Side-chain swaps in a nanobody against an HPt domain

An isoleucine on a target helix lies at the centre of this site, with five side chains of the starting nanobody (VHH) gathered around it. The target is an HPt domain-containing protein from Thermodesulfobacteriota. All structures and binding effects here come from computation rather than measurement.

Target sequence: MVKWQREKLLQELEPEELNELLEIFYLSSKQLTEEIEKALSSGEIDTVREKAHSLKGACATIFLEEAHVLAFNLEKAVSLAEAQNLFKKLKKELKAFWQMLEKRSKDNDK

Starting nanobody: QVQLQESGGGLVQPGGSLRLSCAASGTTLSFAVAGWYRQAPGKERELVASIYSDGYANYAESVEGRFTISRDNVKNTLYLQMNSLKPEDTAMYYCRDFFRGSWGQGTQVTVSS

Structure prediction before any mutation:
Amino acid sequence: MVKWQREKLLQELEPEELNELLEIFYLSSKQLTEEIEKALSSGEIDTVREKAHSLKGACATIFLEEAHVLAFNLEKAVSLAEAQNLFKKLKKELKAFWQMLEKRSKDNDK
Amino acid sequence: QVQLQESGGGLVQPGGSLRLSCAASGTTLSFAVAGWYRQAPGKERELVASIYSDGYANYAESVEGRFTISRDNVKNTLYLQMNSLKPEDTAMYYCRDFFRGSWGQGTQVTVSS
């Protein structure tokens, strides 16, 4: 079960605006996790930290708190082994959220 | 109350370039996350490009490699550089600053030989 503070966004956004923001997050978080995965496989730790910083900001924008904490820790990782372990946890959390978004899209035409 | 104003559209031949601008009036743009959308006649509005406050950007597959979104925090302006334009890029283009803005009137881009 993904912990997501959806109601905080609805205090600021209409439902249609939330859908637009979530579309941007979906595309950006998928691209960022692919870039992090590639950087990890190449041992490019500075790139991992840079992309983790971006992913941290994206998660914060939508109040996705567990993924945000994991991205923050990934940005601060001191070894490649630590970074790989944190990324596995982060990817699992994001995949669960993406599946929730994809199901929501199929259940609603809007 | 943020009002967004798009500009820089026009008529251009295939292969040409345009630079769209989006300025806010009344206050500083938040720029936590912003984007460009487009709407062709008879079609739904679609996301073209987005950018987060740190400069990280995403593009629709149809424009990747040809369009570049950017921001200028000094001028409070969002840009869309459009290169290698195609007839299918013809649309009304709109900018969006989430948490701060409404939609503007848009700026028309027409790509025709």

Numbering runs sequentially along each chain, with no antibody scheme. The isoleucine is target I24, touched by binder V33 in CDR1, L47 in the framework, S50 and Y52 in CDR2, and F98 in CDR3. To one side, binder D54, Y56 and N58 of CDR2 meet a largely polar patch made of target S28, Q31, E35 and S54. To the other, CDR3 places F99 against target L9, L21 and T61, while its R96 forms salt bridges with target E17 and E20.

Trial 1. Y to V at position 56 and F to W at position 98. By the model, this pair is far less likely to bind than the starting design. Binder Y56 had hydrogen bonded to target Q31 and E35 and rested against L32 and S54, while binder F98 covered target E20, L21 and I24. The variant cannot be placed reliably, so its contacts are unknown and neither swap can be singled out.

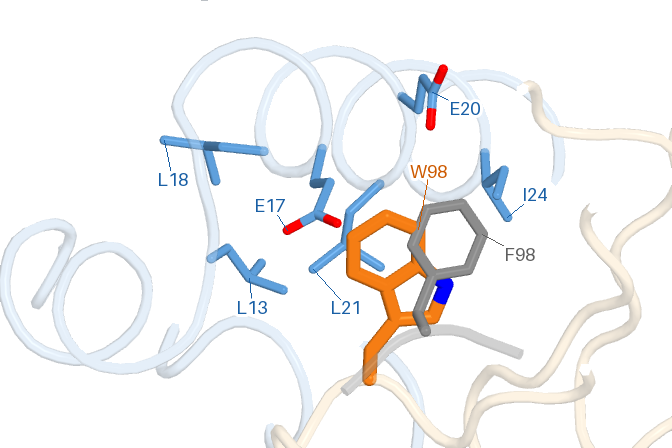
F to W at binder position 98, with the old side chain gray, the new one orange, and target residues including E20, L21 and I24 blue. Throughout, dashed lines are the polar contacts of just the one model drawn; only those that persist from model to model count as bonds in the text.

Trial 2. Y to D at position 56. The model makes binding far less likely than for the start, and finds no dependable arrangement of the two proteins. Aspartate lacks the ring that lay against target Q31 and L32, and it would bring a negative charge near target E35. Either could contribute.

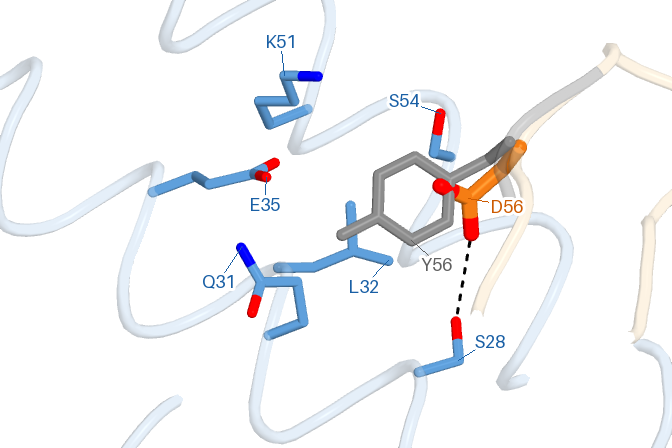
Y to D at binder position 56, beside target Q31, L32, E35 and S54.

Trial 3. Y to G at position 52. This variant is much less likely to bind than the start, according to the model. The tyrosine had spanned target I24, S28 and A58, and without it the placement of the nanobody is uncertain. Removing the side chain probably leaves a gap at the centre of the interface and may also loosen CDR2.

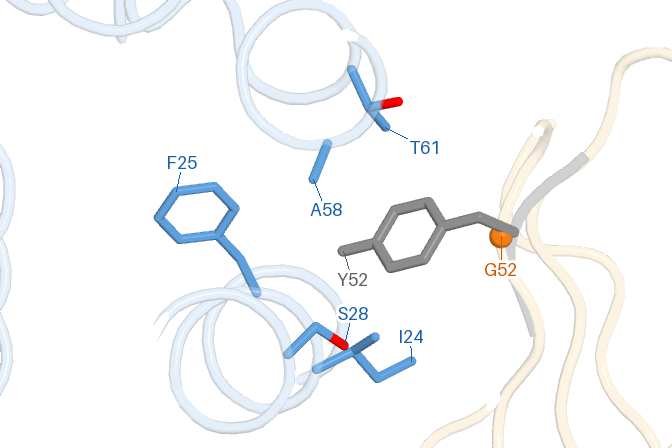
Y to G at binder position 52, overlaid on the earlier design's pose near target I24, S28 and A58.

Trial 4. Y to E at position 56. The modelled likelihood of binding falls far below that of the start, which remains the best design so far. No trustworthy complex emerges. Glutamate reaches further than aspartate, but a flexible, charged chain appears to be no substitute for a ring against target Q31 and L32.

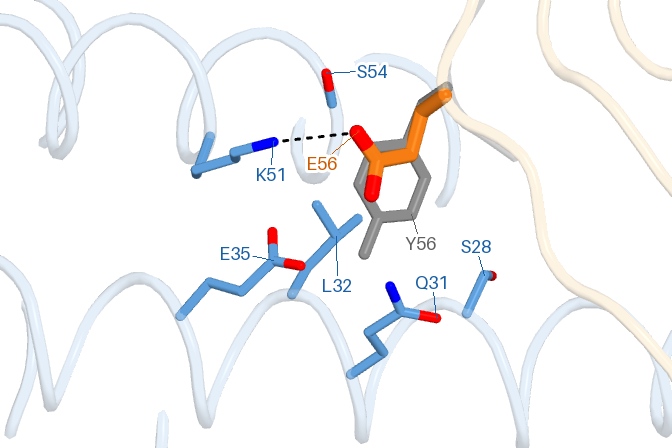
Y to E at binder position 56, with target Q31, L32, E35 and K51.

Trial 5. N to Y at position 58. The design is more likely to bind, by the model, and Y58 is carried forward. The asparagine had hydrogen bonded to target S28 and Q31, whereas the tyrosine lies against target L27. Covering a leucine may be worth more here than those bonds, since polar groups on a surface can often bond just as well to water.

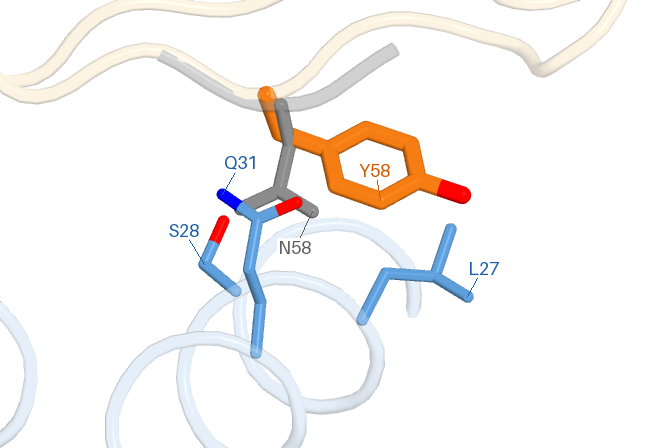
N to Y at binder position 58, next to target L27, S28 and Q31.

Trial 6. Y to W at position 56 and F to Y at position 99. Against the best design so far, the model rates this one far less likely to bind. Binder W56 stays on the same patch, keeping the hydrogen bond to target E35 but not the one to Q31. Binder F99 had been seated against target L9, E12, L13 and L21, a mostly nonpolar surface that Y99 only grazes. Binder D54 gains target H53, but binder V33 and Y52 both lose target I24, and V33 also loses L21. The added bulk may shift the nanobody, though either swap could be responsible.

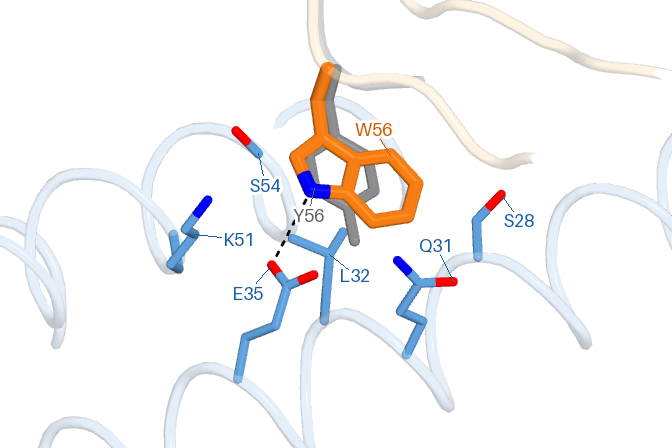
Y to W at binder position 56, among target S28, Q31, L32, E35 and S54.

Trial 7. Y to V at position 52. Binding becomes much less likely in the model. In the best design so far, the tyrosine reaches target I24, S28, A58 and T61, while valine merely brushes the first two. New contacts from binder D54 to target H53 and binder F99 to target T61 do not compensate. Taken with the glycine result, this suggests that the position needs reach, which a small hydrophobic group cannot supply.

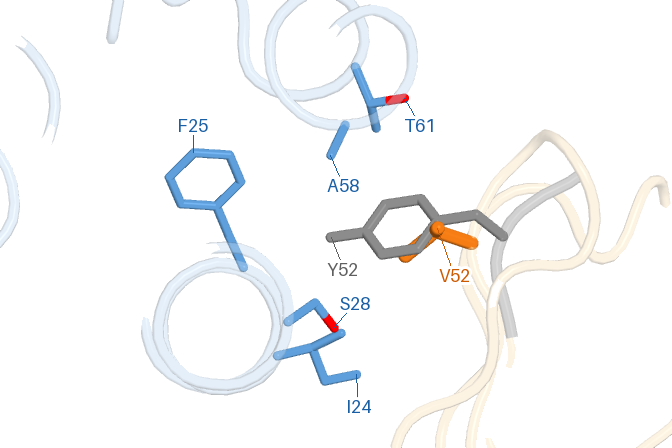
Y to V at binder position 52, facing target I24, S28, A58 and T61.

Trial 8. Y to W at position 52. The model judges this design more likely to bind, so W52 joins Y58 in the best design so far. Tryptophan keeps the contacts with target I24, S28, A58 and T61, extends to F25 and adds a hydrogen bond to S28. Its double ring plausibly fills the space between the target helices more completely, while offering an NH donor. Elsewhere, binder Y58 picks up target Q31 and binder F99 picks up target T61.

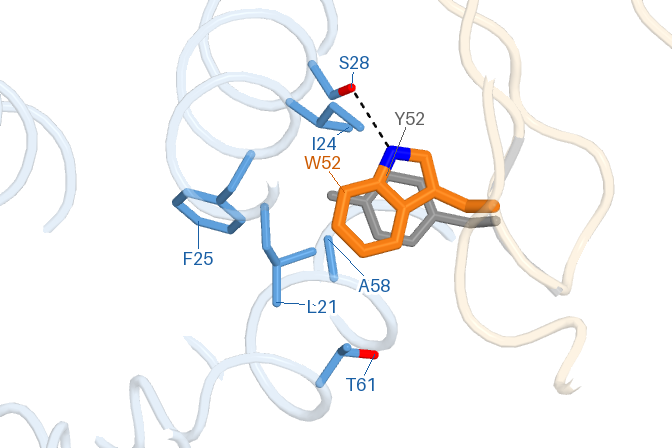
Y to W at binder position 52, with target I24, F25, S28, A58 and T61.

Trial 9. S to D at position 50. The swap leaves the design far less likely to bind, by the model. Serine and aspartate both touch target I24, but binder V33 loses its contact with that residue. The probable cost is a charge pressed against a hydrocarbon side chain, where the carboxylate gives up water and gets no partner in return.

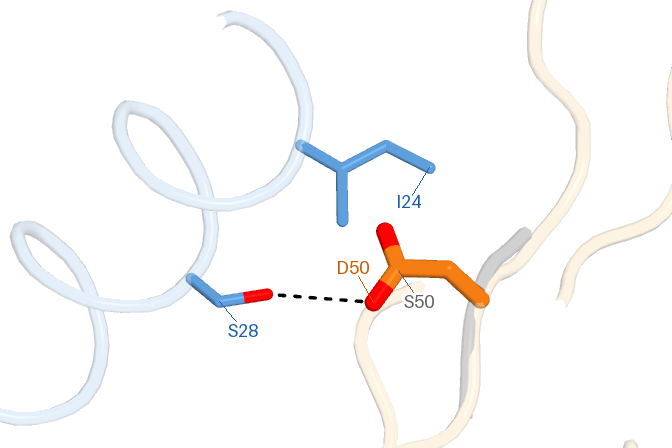
S to D at binder position 50, near target I24 and S28.

Trial 10. D to E at position 54 and F to L at position 99. Together they sharply lower the predicted likelihood of binding. Binder E54 still touches target H53 and S54 but lacks the aspartate's hydrogen bond to S54. Binder L99 holds only target L21, where phenylalanine also reached L9, E12, L13 and T61. Binder V33 comes off target I24, and binder F98 off target L21. Both ends of the interface give something up, so the loss cannot be assigned to one swap.

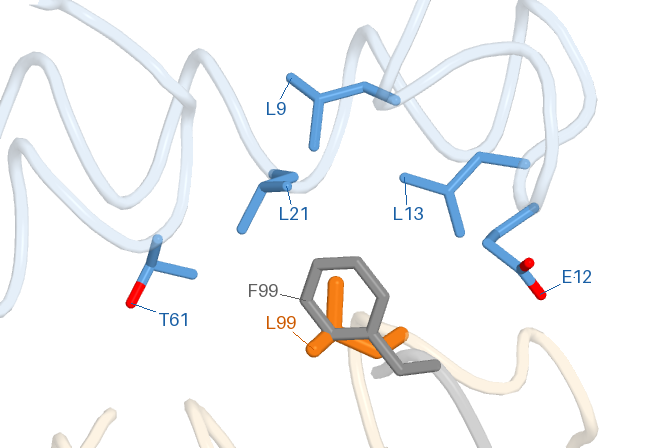
F to L at binder position 99, beside target L9, E12, L13, L21 and T61.

Trial 11. D to N at position 54. In the model, this nanobody is far less likely to bind than the best design so far. The aspartate had touched target H53 and hydrogen bonded to S54, while the variant has no reliable position on the target. Because the two side chains are nearly the same shape, the negative charge or the second acceptor oxygen may matter, although the contacts do not show why the effect is so large.

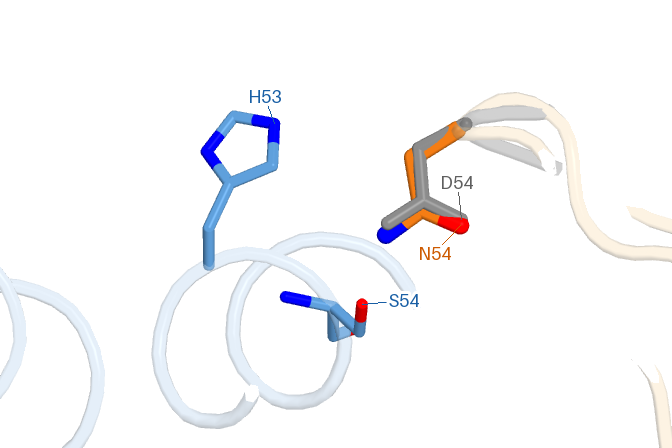
D to N at binder position 54, superimposed on the earlier design's pose by target H53 and S54.

Trial 12. V to P at position 33 and F to Y at position 98. Binding is more likely by the model, and both swaps are carried forward with W52 and Y58. Binder P33 keeps the valine's contact with target I24 but not with L21. Binder Y98 covers target E20, L21 and I24 just as phenylalanine did, and binder F99 loses target E12. These contacts do not explain the gain. Proline might stiffen CDR1, or the new hydroxyl might suit the polar edge near target E20, but neither swap is tested alone.

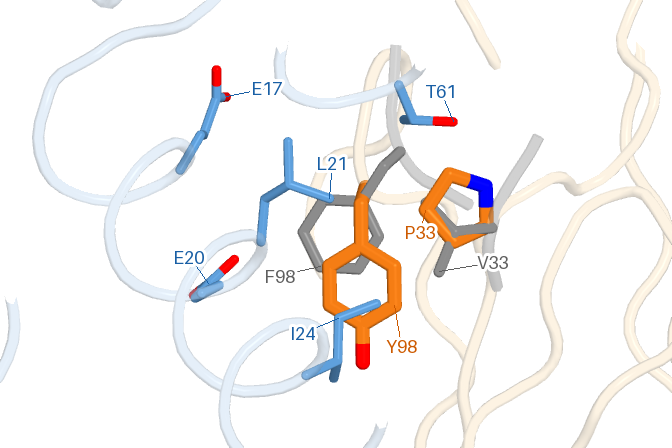
F to Y at binder position 98 and V to P at position 33, with target E20, L21 and I24.

Trial 13. D to W at position 54 and R to H at position 100. The result is much less likely to bind, as the model has it. Binder W54 retains a hydrogen bond to target S54 and trades H53 for G57 and A58. In CDR3, R100 had no consistent target contact, and H100 only skims target E17. Meanwhile binder Y98 loses target L21, and binder F99 loses both L9 and L21. Either swap might be unseating CDR3 from these leucines.

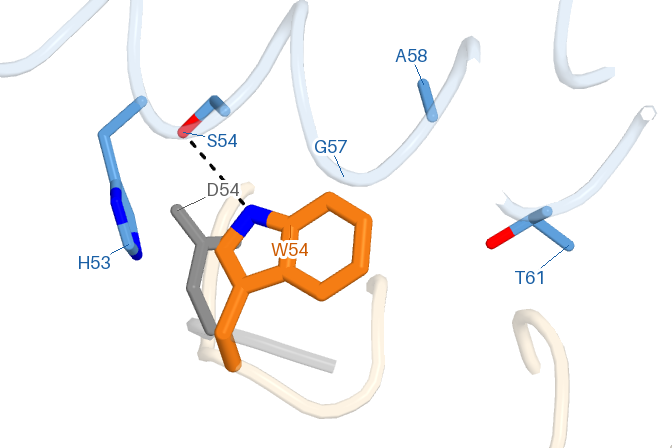
D to W at binder position 54, alongside target H53, S54, G57 and A58.

Trial 14. Y to F at position 56. The model finds this variant about as likely to bind as the best design so far, which keeps its Y56. Phenylalanine rests on target S28, Q31, L32 and S54. The tyrosine's hydrogen bonds to target Q31 and E35 disappear, as does the backbone bond from binder A57 to target Q31. Shedding them at so little apparent cost suggests that the ring does most of the work here.

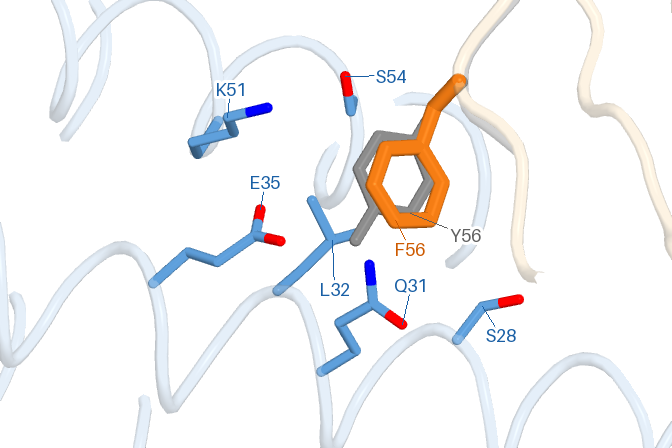
Y to F at binder position 56, among target S28, Q31, L32, E35 and S54.

Trial 15. D to N at position 54 and Y to T at position 56. The computed likelihood of binding drops steeply, and the complex is too uncertain to read contacts from. N54 was already unfavorable alone, and threonine is probably too short to cover target Q31 and L32 as the ring did. Its own share of the loss is unknown.

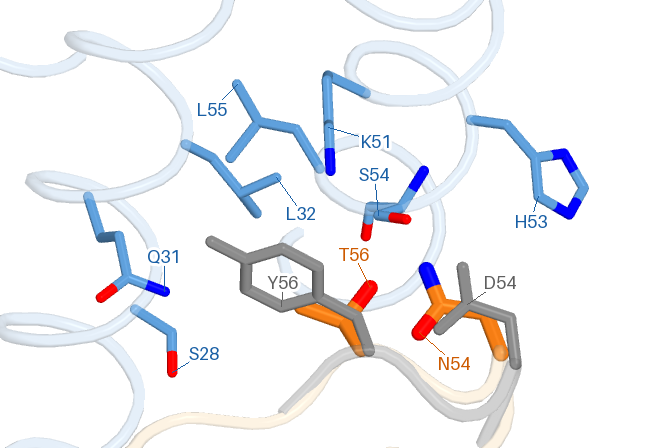
Y to T at binder position 56 and D to N at position 54, overlaid on the earlier design's pose near target Q31, L32, H53 and S54.

Trial 16. Y to D at position 56, now in a nanobody carrying P33, W52, Y58 and Y98. By the model, it is far less likely to bind than the best design so far. As in trial 2, no credible placement is found. The gains elsewhere do not appear to offset trading the ring for an acid beside target L32 and E35.

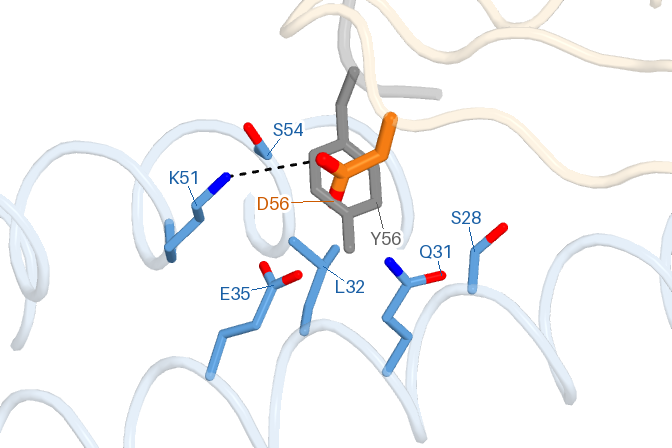
Y to D at binder position 56, shown with target Q31, L32, E35 and S54.

Trial 17. D to N at position 54 and F to K at position 99. The model considers binding much less likely, and neither swap is kept. Binder N54 hydrogen bonds to target S54 but leaves H53. Binder K99 makes only glancing contact with target L13 and E17, where phenylalanine had covered L9, L13, L21 and T61. Binder Y98 gains target L13 and loses I24. Lysine seems a poor match for a leucine patch, but N54 alone could account for the drop.

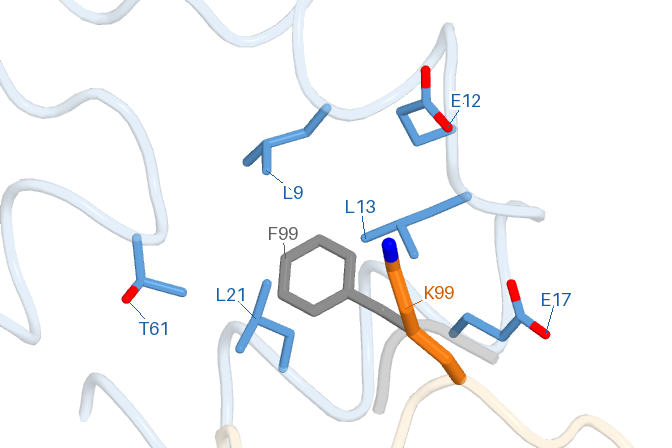
F to K at binder position 99, near target L9, L13, E17, L21 and T61.

The best design overall comes from trial 12. It carries V to P at position 33, Y to W at position 52, N to Y at position 58 and F to Y at position 98. By the model, it is far more likely to bind than the start, and its interface is predicted with confidence.

Final nanobody: QVQLQESGGGLVQPGGSLRLSCAASGTTLSFAPAGWYRQAPGKERELVASIWSDGYAYYAESVEGRFTISRDNVKNTLYLQMNSLKPEDTAMYYCRDYFRGSWGQGTQVTVSS

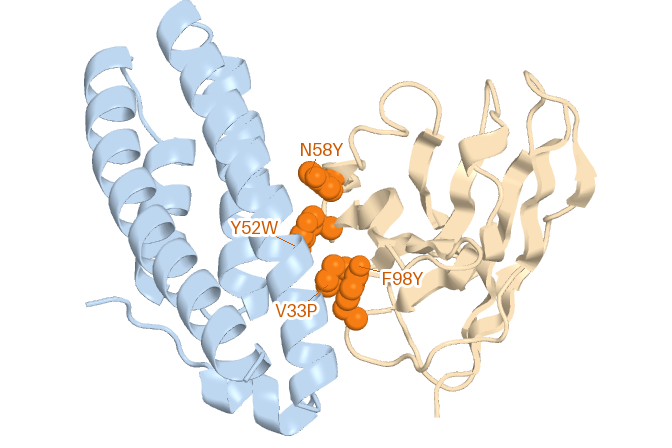
The whole final complex, with the target pale blue, the binder pale orange and the side chains that differ from the start as orange spheres.

The predictions favor a binder that lays aromatic rings across the target helices around I24. In CDR2, position 52 does best with tryptophan, which reaches target F25 and bonds to S28. Position 56 suits tyrosine or phenylalanine against target Q31 and L32, and position 58 prefers tyrosine, resting on target L27, to asparagine. Aspartate is favored at position 54, beside target H53 and S54. Binder P33 and Y98 are supported as a pair. Phenylalanine at position 99 covers the target leucines best, though its replacements are only seen alongside other swaps, and binder R96 retains a salt bridge to target E20 that no trial tests.

The predictions argue against small side chains at binder position 52, acids at 56, aspartate at 50 next to target I24, and even the closely related asparagine in place of D54.